Designing a minibinder against a putative acetyltransferase

A strand proline, offering both its ring and its backbone to a partner, marks this site on the target, a putative acetyltransferase from Candidatus Regiella insecticola. All structures and outcomes here are computational predictions for the interface, not measurements.

Target sequence: MNAEEFKSYAHDSIKNYANSLLQGSAKKPADILREATDDFTSLLPYGINTTGHNLNVIVDAKSQERLGIVWYAIEPRESCHVLFIYDIDVVTNQRRKGIATRIINDLMAKITHPSILHVELSVFIHNKVAINLYKKLGFSPIEISALTMTMRKPIL

Starting minibinder, 78 residues: SEEELEAIVRDAFERFEDVLSALGLTNAAQQIGLYFRILRRRLRELGVSEEERSRIYSLAWDFATARLSDGDGEDLLN

Structure prediction before any mutation:
């Protein structure tokens, strides 16, 4: 992902995250947008150059058509590391074709370090489609907040 | 037992319904969030294991979404 792509991605990502927060919150839209911006900036203080974070555009190898993006990092836990997926965004005309499933499976196959034992992600609890997909892929909830569910799957 | 876990899910939902009627929340996402806040507090009181908590969360999500299902929060992204 280049700098121009990141600017567009960041703007859209903050807006979409704020919209999801609004669905689960009684707070005012301006306060929500500020929180979303602060949260995003805290995760990526140097944008695409933030150490340990990977933001990749996904393309079809055959057609070269853009399929979406994936944002992940390797995060420490008490006694291991996890592959944490911050965002998977499949472009609208490519949805419902199993692309998110392929992205997750490809990441797990690429990550082979013995200390990286699980893949984790966070999803808004009102996002039924995504949660059902992740349950089918073998993710289980490990933590639930007021707005989000953290789900985990072992890397085998 | 599975029956005990399901009872916890159901009992928390009944308490949620009492609270919901007092607050007047109409947004399904806010309602689901409130339910899980109540459930999480109850699980902390009971001192359930992490494995039991994970199973309860899965049961509770299925239970709550079936009863609070409205389509407005649906996301087509998979």
């Amino acid at each position: 992902m280049n700098a121009e792509e990141f600017k567009s991605y960041a703007h859209d990502s903050i807006k979409n995250y704020a919209n999801s927060l609004l669905q689960g919150s009684a707070k005012k839209p301006a306060d929500i947008l500020r929180e979303a911006t602060d949260d995003f900036t805290s995760l990526l203080p140097y944008g695409i150059n933030t150490t340990g974070h990977n933001l990749n555009v996904i393309v079809d190898a055959k057609s070269q058509e853009r399929l979406g993006i994936v944002w992940y990092a390797i995060e420490p836990r008490e006694s291991c590391h996890v592959l944490f997926i911050y965002d998977i965004d499949v472009v609208t005309n490519q949805r419902r074709k199993g692309i998110a499933t392929r992205i997750i499976n490809d990441l797990m196959a690429k990550i082979t370090h013995p200390s990286i034992l699980h893949v984790e992600l966070s999803v808004f609890i009102h996002n039924k489609v995504a949660i059902n997909l992740y349950k089918k892929l073998g993710f289980s909830p490990i933590e639930i907040s007021a707005l989000t569910m953290t789900m985990r799957k072992p890397i085998l | 037992s599975e029956e005990e876990l399901e009872a916890i899910v159901r009992d928390a939902f009944e308490r949620f319904e009492d609270v919901l009627s007092a607050l007047g929340l109409t947004n399904a996402a806010q309602q689901i969030g409130l339910y899980f806040r109540i459930l999480r507090r109850r699980l902390r009181e009971l001192g359930v294991s992490e494995e039991e908590r994970s199973r309860i969360y899965s049961l509770a999500w299925d239970f709550a979404t079936a009863r609070l299902s409205d389509g407005d929060g649906e996301d087509l992204l998979n």

Target residues are always labelled as such; all others belong to the binder. Each design is made from, and compared with, the parent sequence, meaning the best one so far.

Is binding lost with S58M/W61N/N78D? Result: Yes, predicted binding declines. In the parent sequence, S58 on helix 3 rests on target P141, while W61 lies against target K128, I131, N132 and M149. Asparagine probably cannot fill the large ring's place, though the new complex is too uncertain to confirm this.

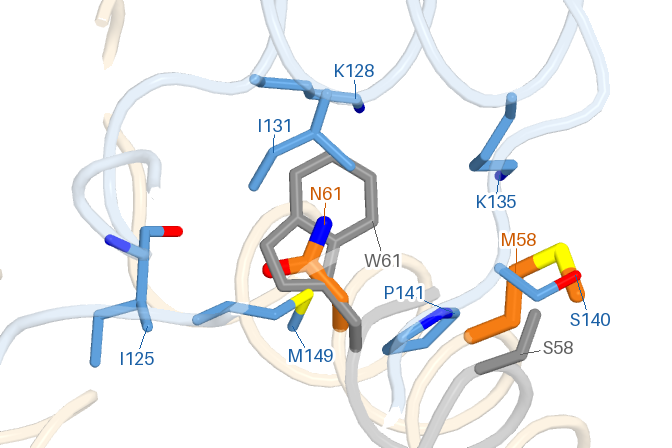
W61N and S58M near target I131, P141 and M149, with old side chains gray, new ones orange and target residues blue. Dashes in these pictures mark polar contacts in a single prediction; some don't hold up in repeat predictions, and the text doesn't count them.

Is Q30D/S58D/G73A deleterious to binding? Result: Yes, it is predicted to be deleterious. Q30 on helix 2 normally meets target G24, and S58 meets target P141. Carboxylates may be costly to bury against these uncharged partners, but the design has no reliable placement.

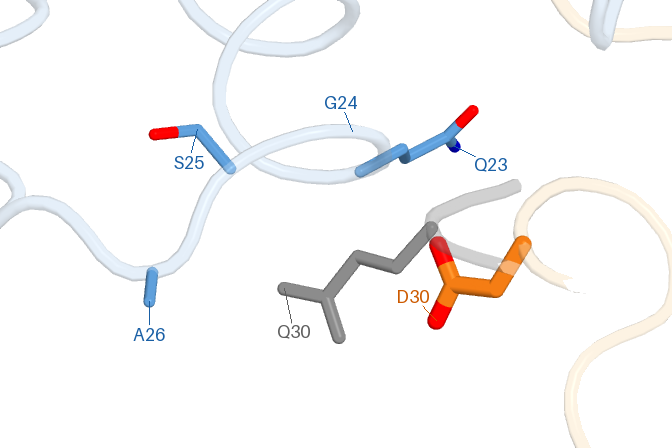
Q30D beside target Q23, G24 and S25.

How does R40M/S54F/N78W affect affinity? Result: Predicted affinity decreases. S54 on helix 3 hydrogen-bonds to the backbone of target P141, and phenylalanine replaces its hydroxyl with bulk. That is one plausible cause, although the new contacts are unresolved.

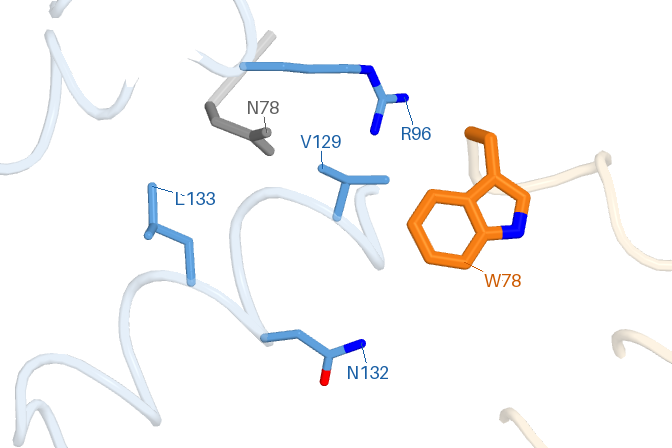
N78W laid onto the parent's pose, near target R96, V129 and L133.

Is binding lost with G33A? Result: No, predicted binding improves, and this becomes the parent sequence. On helix 2, glycine grazes target I125 and A146, whereas alanine grazes target A146 and L147. Such light contacts explain little; alanine may instead steady the helix.

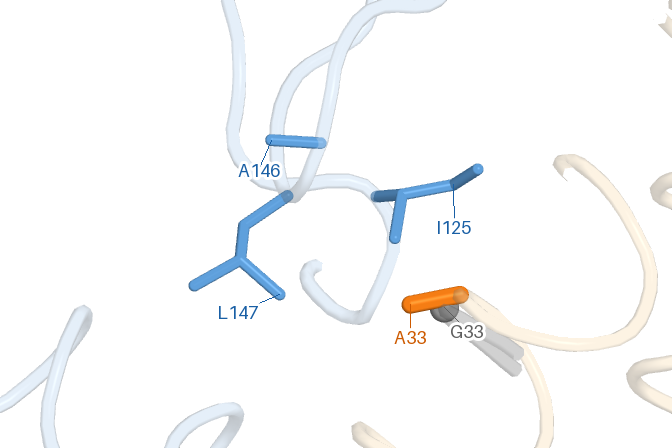
G33A beside target I125, A146 and L147.

Is R40F/L76V/L77I/N78R deleterious? Result: Yes, severely so in the prediction. R40 on helix 2 hydrogen-bonds to the backbone of target I144, a bond phenylalanine's side chain cannot make. In the C-terminal loop, L76 and L77 lean on target L133 and I88, respectively. Their beta-branched replacements may fit less well, but no dependable structure emerges.

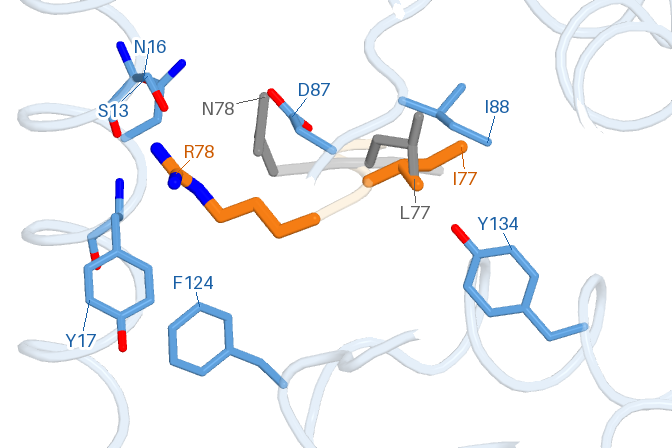
N78R and L77I laid onto the parent's pose, near target N16, D87 and I88.

What does Q30M/S54V/D62P/N78D do to affinity? Result: Computed affinity falls sharply. The parent sequence has hydrogen bonds from Q30 and S54 to the target backbone, and a salt bridge from D62 to target K135. The new arrangement is uncertain, but those polar groups are gone, and proline probably disturbs helix 3.

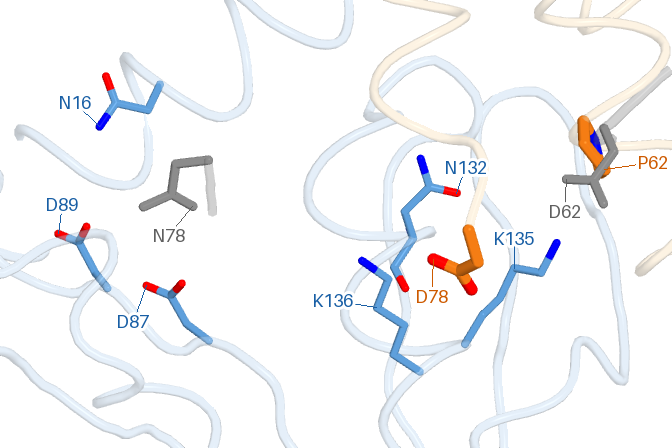
N78D and D62P laid onto the parent's pose, near target N16, D89 and K135.

Is binding lost with D72E/E74K/L76K? Result: No, predicted binding is about the same, and the parent sequence stays. Loop positions 74 and 76 lose steady contact, including the packing of L76 against target L133, and R40 stops packing against target I144. These contacts appear dispensable here.

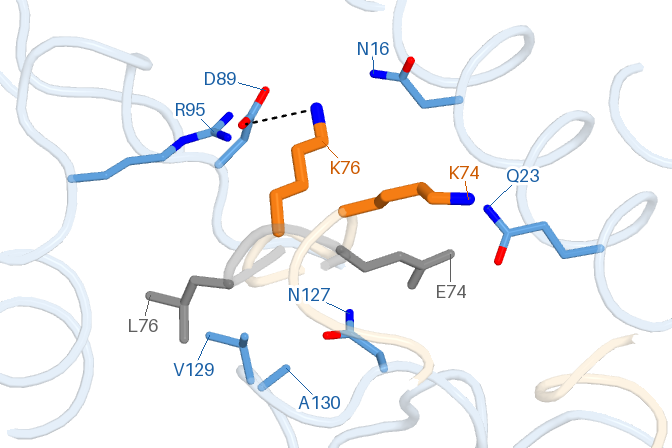
L76K and E74K near target Q23, N127 and V129.

Does N27P/A29G/F36Y/E74R harm binding? Result: Yes, the predicted harm is large. On helix 2, A29 nestles against target Q23 and H126, and F36 against target I125 and I144. Glycine may loosen the helix, and tyrosine may push a hydroxyl into a greasy patch; without a trustworthy model, neither can be singled out.

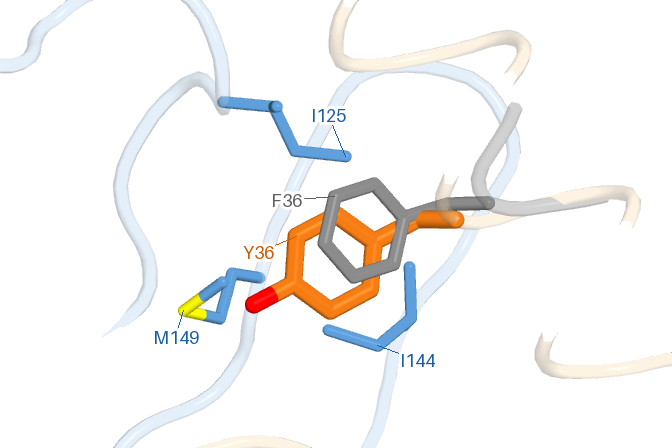
F36Y beside target I125, I144 and M149.

How does R53K/A60G/L76Y affect affinity? Result: Predicted affinity increases, and all three substitutions carry forward. On helix 3, R53 only skims target E143, whereas K53 forms a salt bridge with it. Y76 trades leucine's contact with target L133 for packing against target F124 and N127, and its backbone hydrogen-bonds to the latter. Either change could outweigh the lost packing of R40 against target I144. Position 60 has no steady contact before or after.

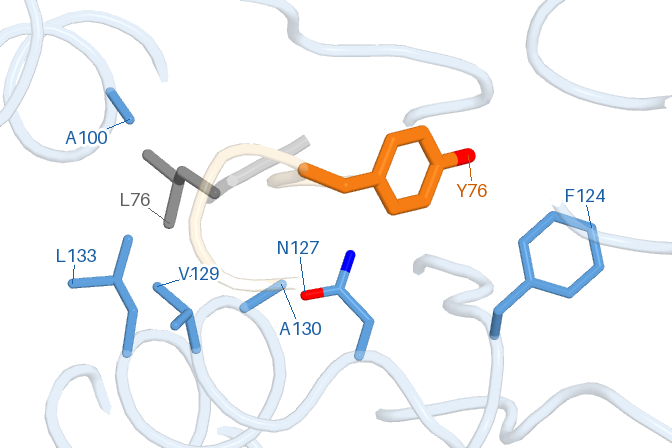
L76Y near target F124, N127 and L133.

Is binding lost with N27P/D62L/D70Q? Result: Yes, modelled binding declines steeply. D62 pairs with target K135, and loop residue D70 lies against target K128. Removing negative charge beside these lysines plausibly hurts, though the altered binder cannot be placed with confidence.

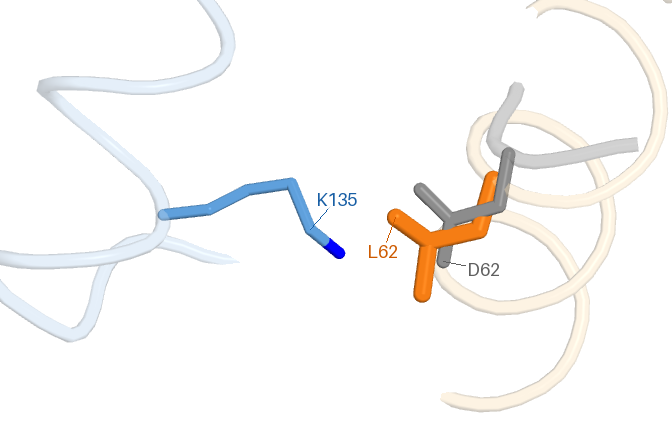
D62L beside target K135.

Is A29F/A33F/G73S deleterious? Result: Yes, it is predicted to be highly deleterious. A29 fits against target Q23 and H126, while A33 brushes target I125, A146 and L147. Phenyl rings probably crowd this face of helix 2, but the resulting geometry is unclear.

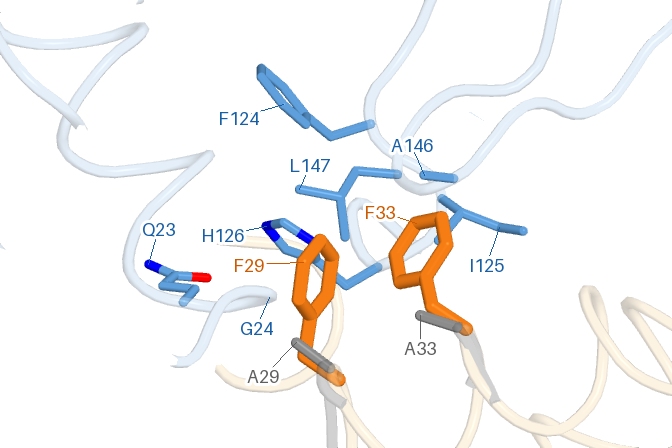
A33F and A29F laid onto the parent's pose, near target Q23, H126 and L147.

What does A33T/Y57S/S58R/E74D do to affinity? Result: Expected affinity decreases greatly. Y57 on helix 3 spreads across target P141, E143 and I144, with S58 alongside. Serine cannot cover that strand as a ring does, and arginine may be too large at 58. No reliable complex separates these possibilities.

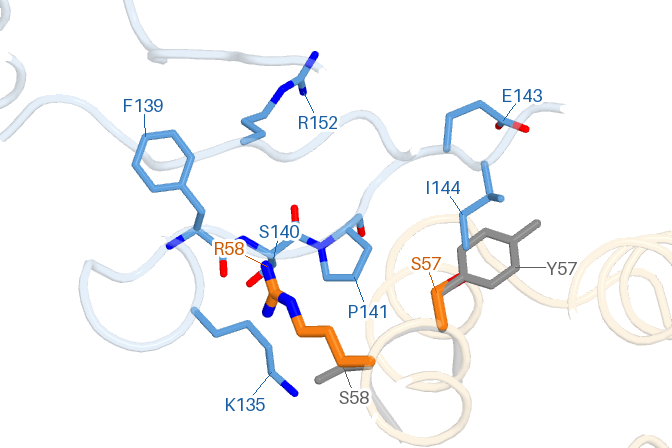
Y57S and S58R laid onto the parent's pose, near target P141, E143 and I144.

Is binding lost with R40V/D75A/L77S? Result: No, predicted binding is roughly preserved, and the parent sequence stays. V40 replaces arginine's hydrogen bond to target I144 with packing. The loop loses the backbone bond from D75 to target R95 and the contact of D70 with target K128, but Y76 gains target A100 and L133, perhaps compensating.

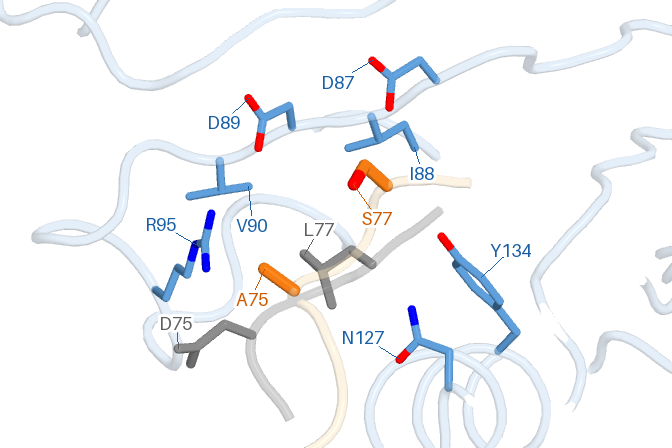
L77S and D75A near target I88, R95 and N127.

Is S21E/A22R/Q30R/W61F deleterious? Result: No, it is predicted to be advantageous, and it becomes the parent sequence. R30 keeps glutamine's contact with target G24 and adds a hydrogen bond to the backbone of target S25. F61 still covers target K128 and I131 but exchanges target M149 for N132, suggesting that a smaller aromatic ring suffices. Positions 21 and 22 on helix 1 make no steady contact. No single substitution can take the credit.

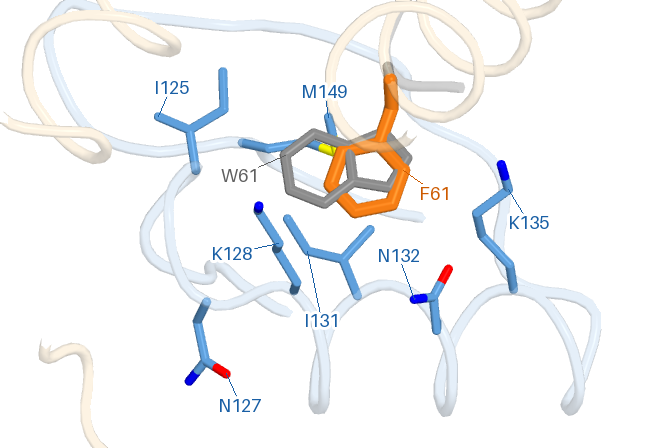
W61F near target K128, I131, N132 and M149.

How does S1G/L43V/S69P affect affinity? Result: Computed affinity increases, and all three substitutions are kept. None of the new residues steadily touches the target, and loop position 69 gives up a faint contact with target K128. Elsewhere, F36 gains packing against target M149, and R40 against target I144. The benefit may be indirect, perhaps from a stiffer loop or a subtle shift of helix 2.

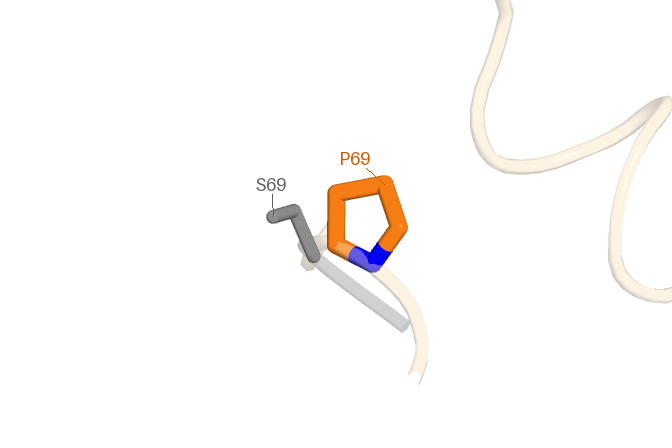
S69P, with no target residue close enough to draw.

Is binding lost with Q31K/K53R/L68V? Result: Yes, predicted binding declines. Position 53 swaps its salt bridge with target E143 for a hydrogen bond to the backbone of target I142, and I32 loses its packing against target H126. A new backbone bond from V68 to target K128 apparently does not compensate. Arginine keeps lysine's charge, but its shape may suit the site less well.

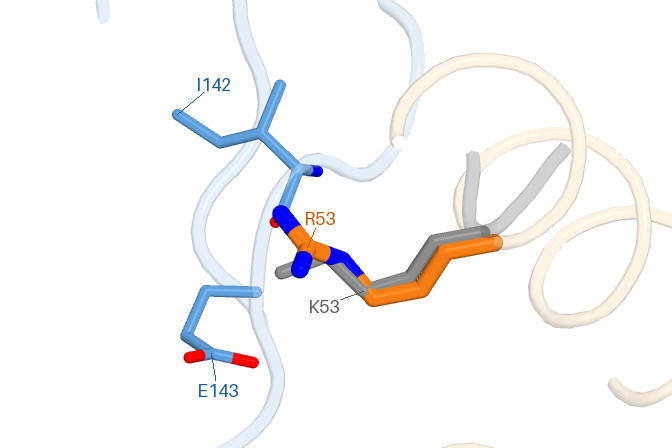
K53R beside target I142 and E143.

Does E50L/K53M/D70G harm binding? Result: Yes, predicted binding is far weaker. In the parent sequence, K53 and D70 form salt bridges with target E143 and K128, respectively. Losing both charges is a likely cause, although the binder's new position is uncertain.

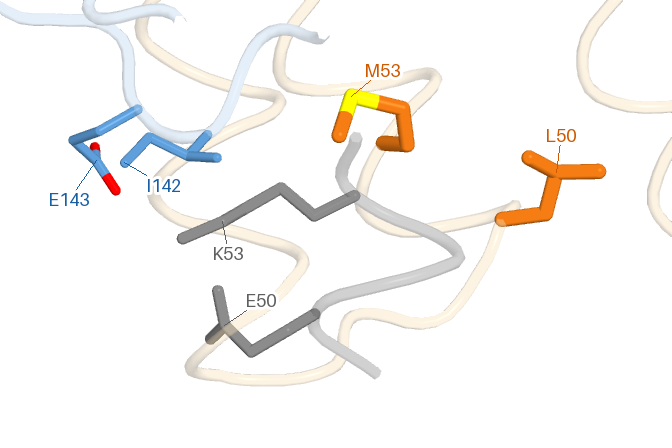
K53M and E50L laid onto the parent's pose, beside target I142 and E143.

What does R30Q/K53R/Y76L do to affinity? Result: Modelled affinity decreases. Restoring these starting residues removes the hydrogen bond to target S25 and the salt bridge with target E143, while L76 only skims target N127, which tyrosine holds more closely. Y57 also loses its packing against target E143. Arginine at 53 again accompanies a decline, but never as the only substitution.

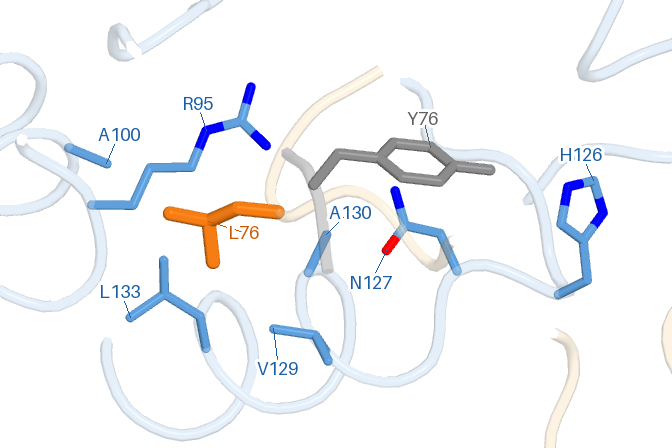
Y76L near target A100, N127 and L133.

The best design overall carries S1G/S21E/A22R/Q30R/G33A/L43V/R53K/A60G/W61F/S69P/L76Y. It is predicted to bind far better than the start, with a confidently modelled interface.

Final sequence: GEEELEAIVRDAFERFEDVLERLGLTNAARQIALYFRILRRRVRELGVSEEEKSRIYSLGFDFATARLPDGDGEDYLN

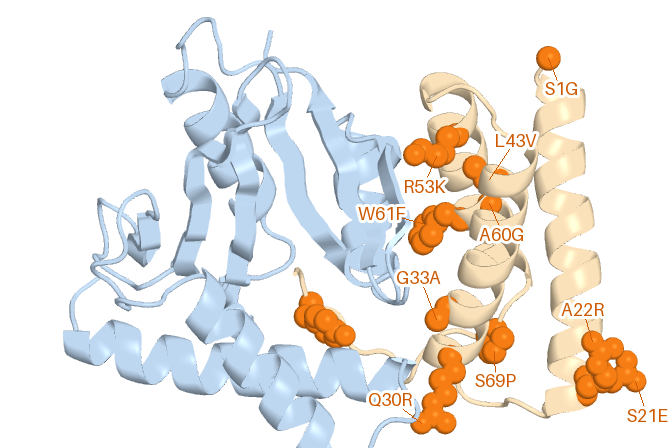
The final complex, with the target pale blue, the binder pale orange and side chains that differ from the start as orange spheres.

The predictions favor aromatic packing bordered by complementary charges. F36 covers target I125, I144 and M149, Y57 lies along the strand bearing target P141, and F61 sits against target K128 and I131. Around them, the preferred pairings are lysine at 53 with target E143, and aspartates at 62 and 70 with target K135 and K128.

Where the helices approach the target, the models favor small residues: alanine at 29 and 33, and hydrogen-bonding serine at 54 and 58. Arginine at 30 and tyrosine at 76 accompany gains, while position 40 and the end of the loop tolerate some variation. Only G33A is tested alone, so the other preferences are inferences. The predictions argue against crowding the small positions, replacing the helical aromatic rings with small polar groups, neutralizing the salt bridges at 53, 62 and 70, or putting proline inside helix 3.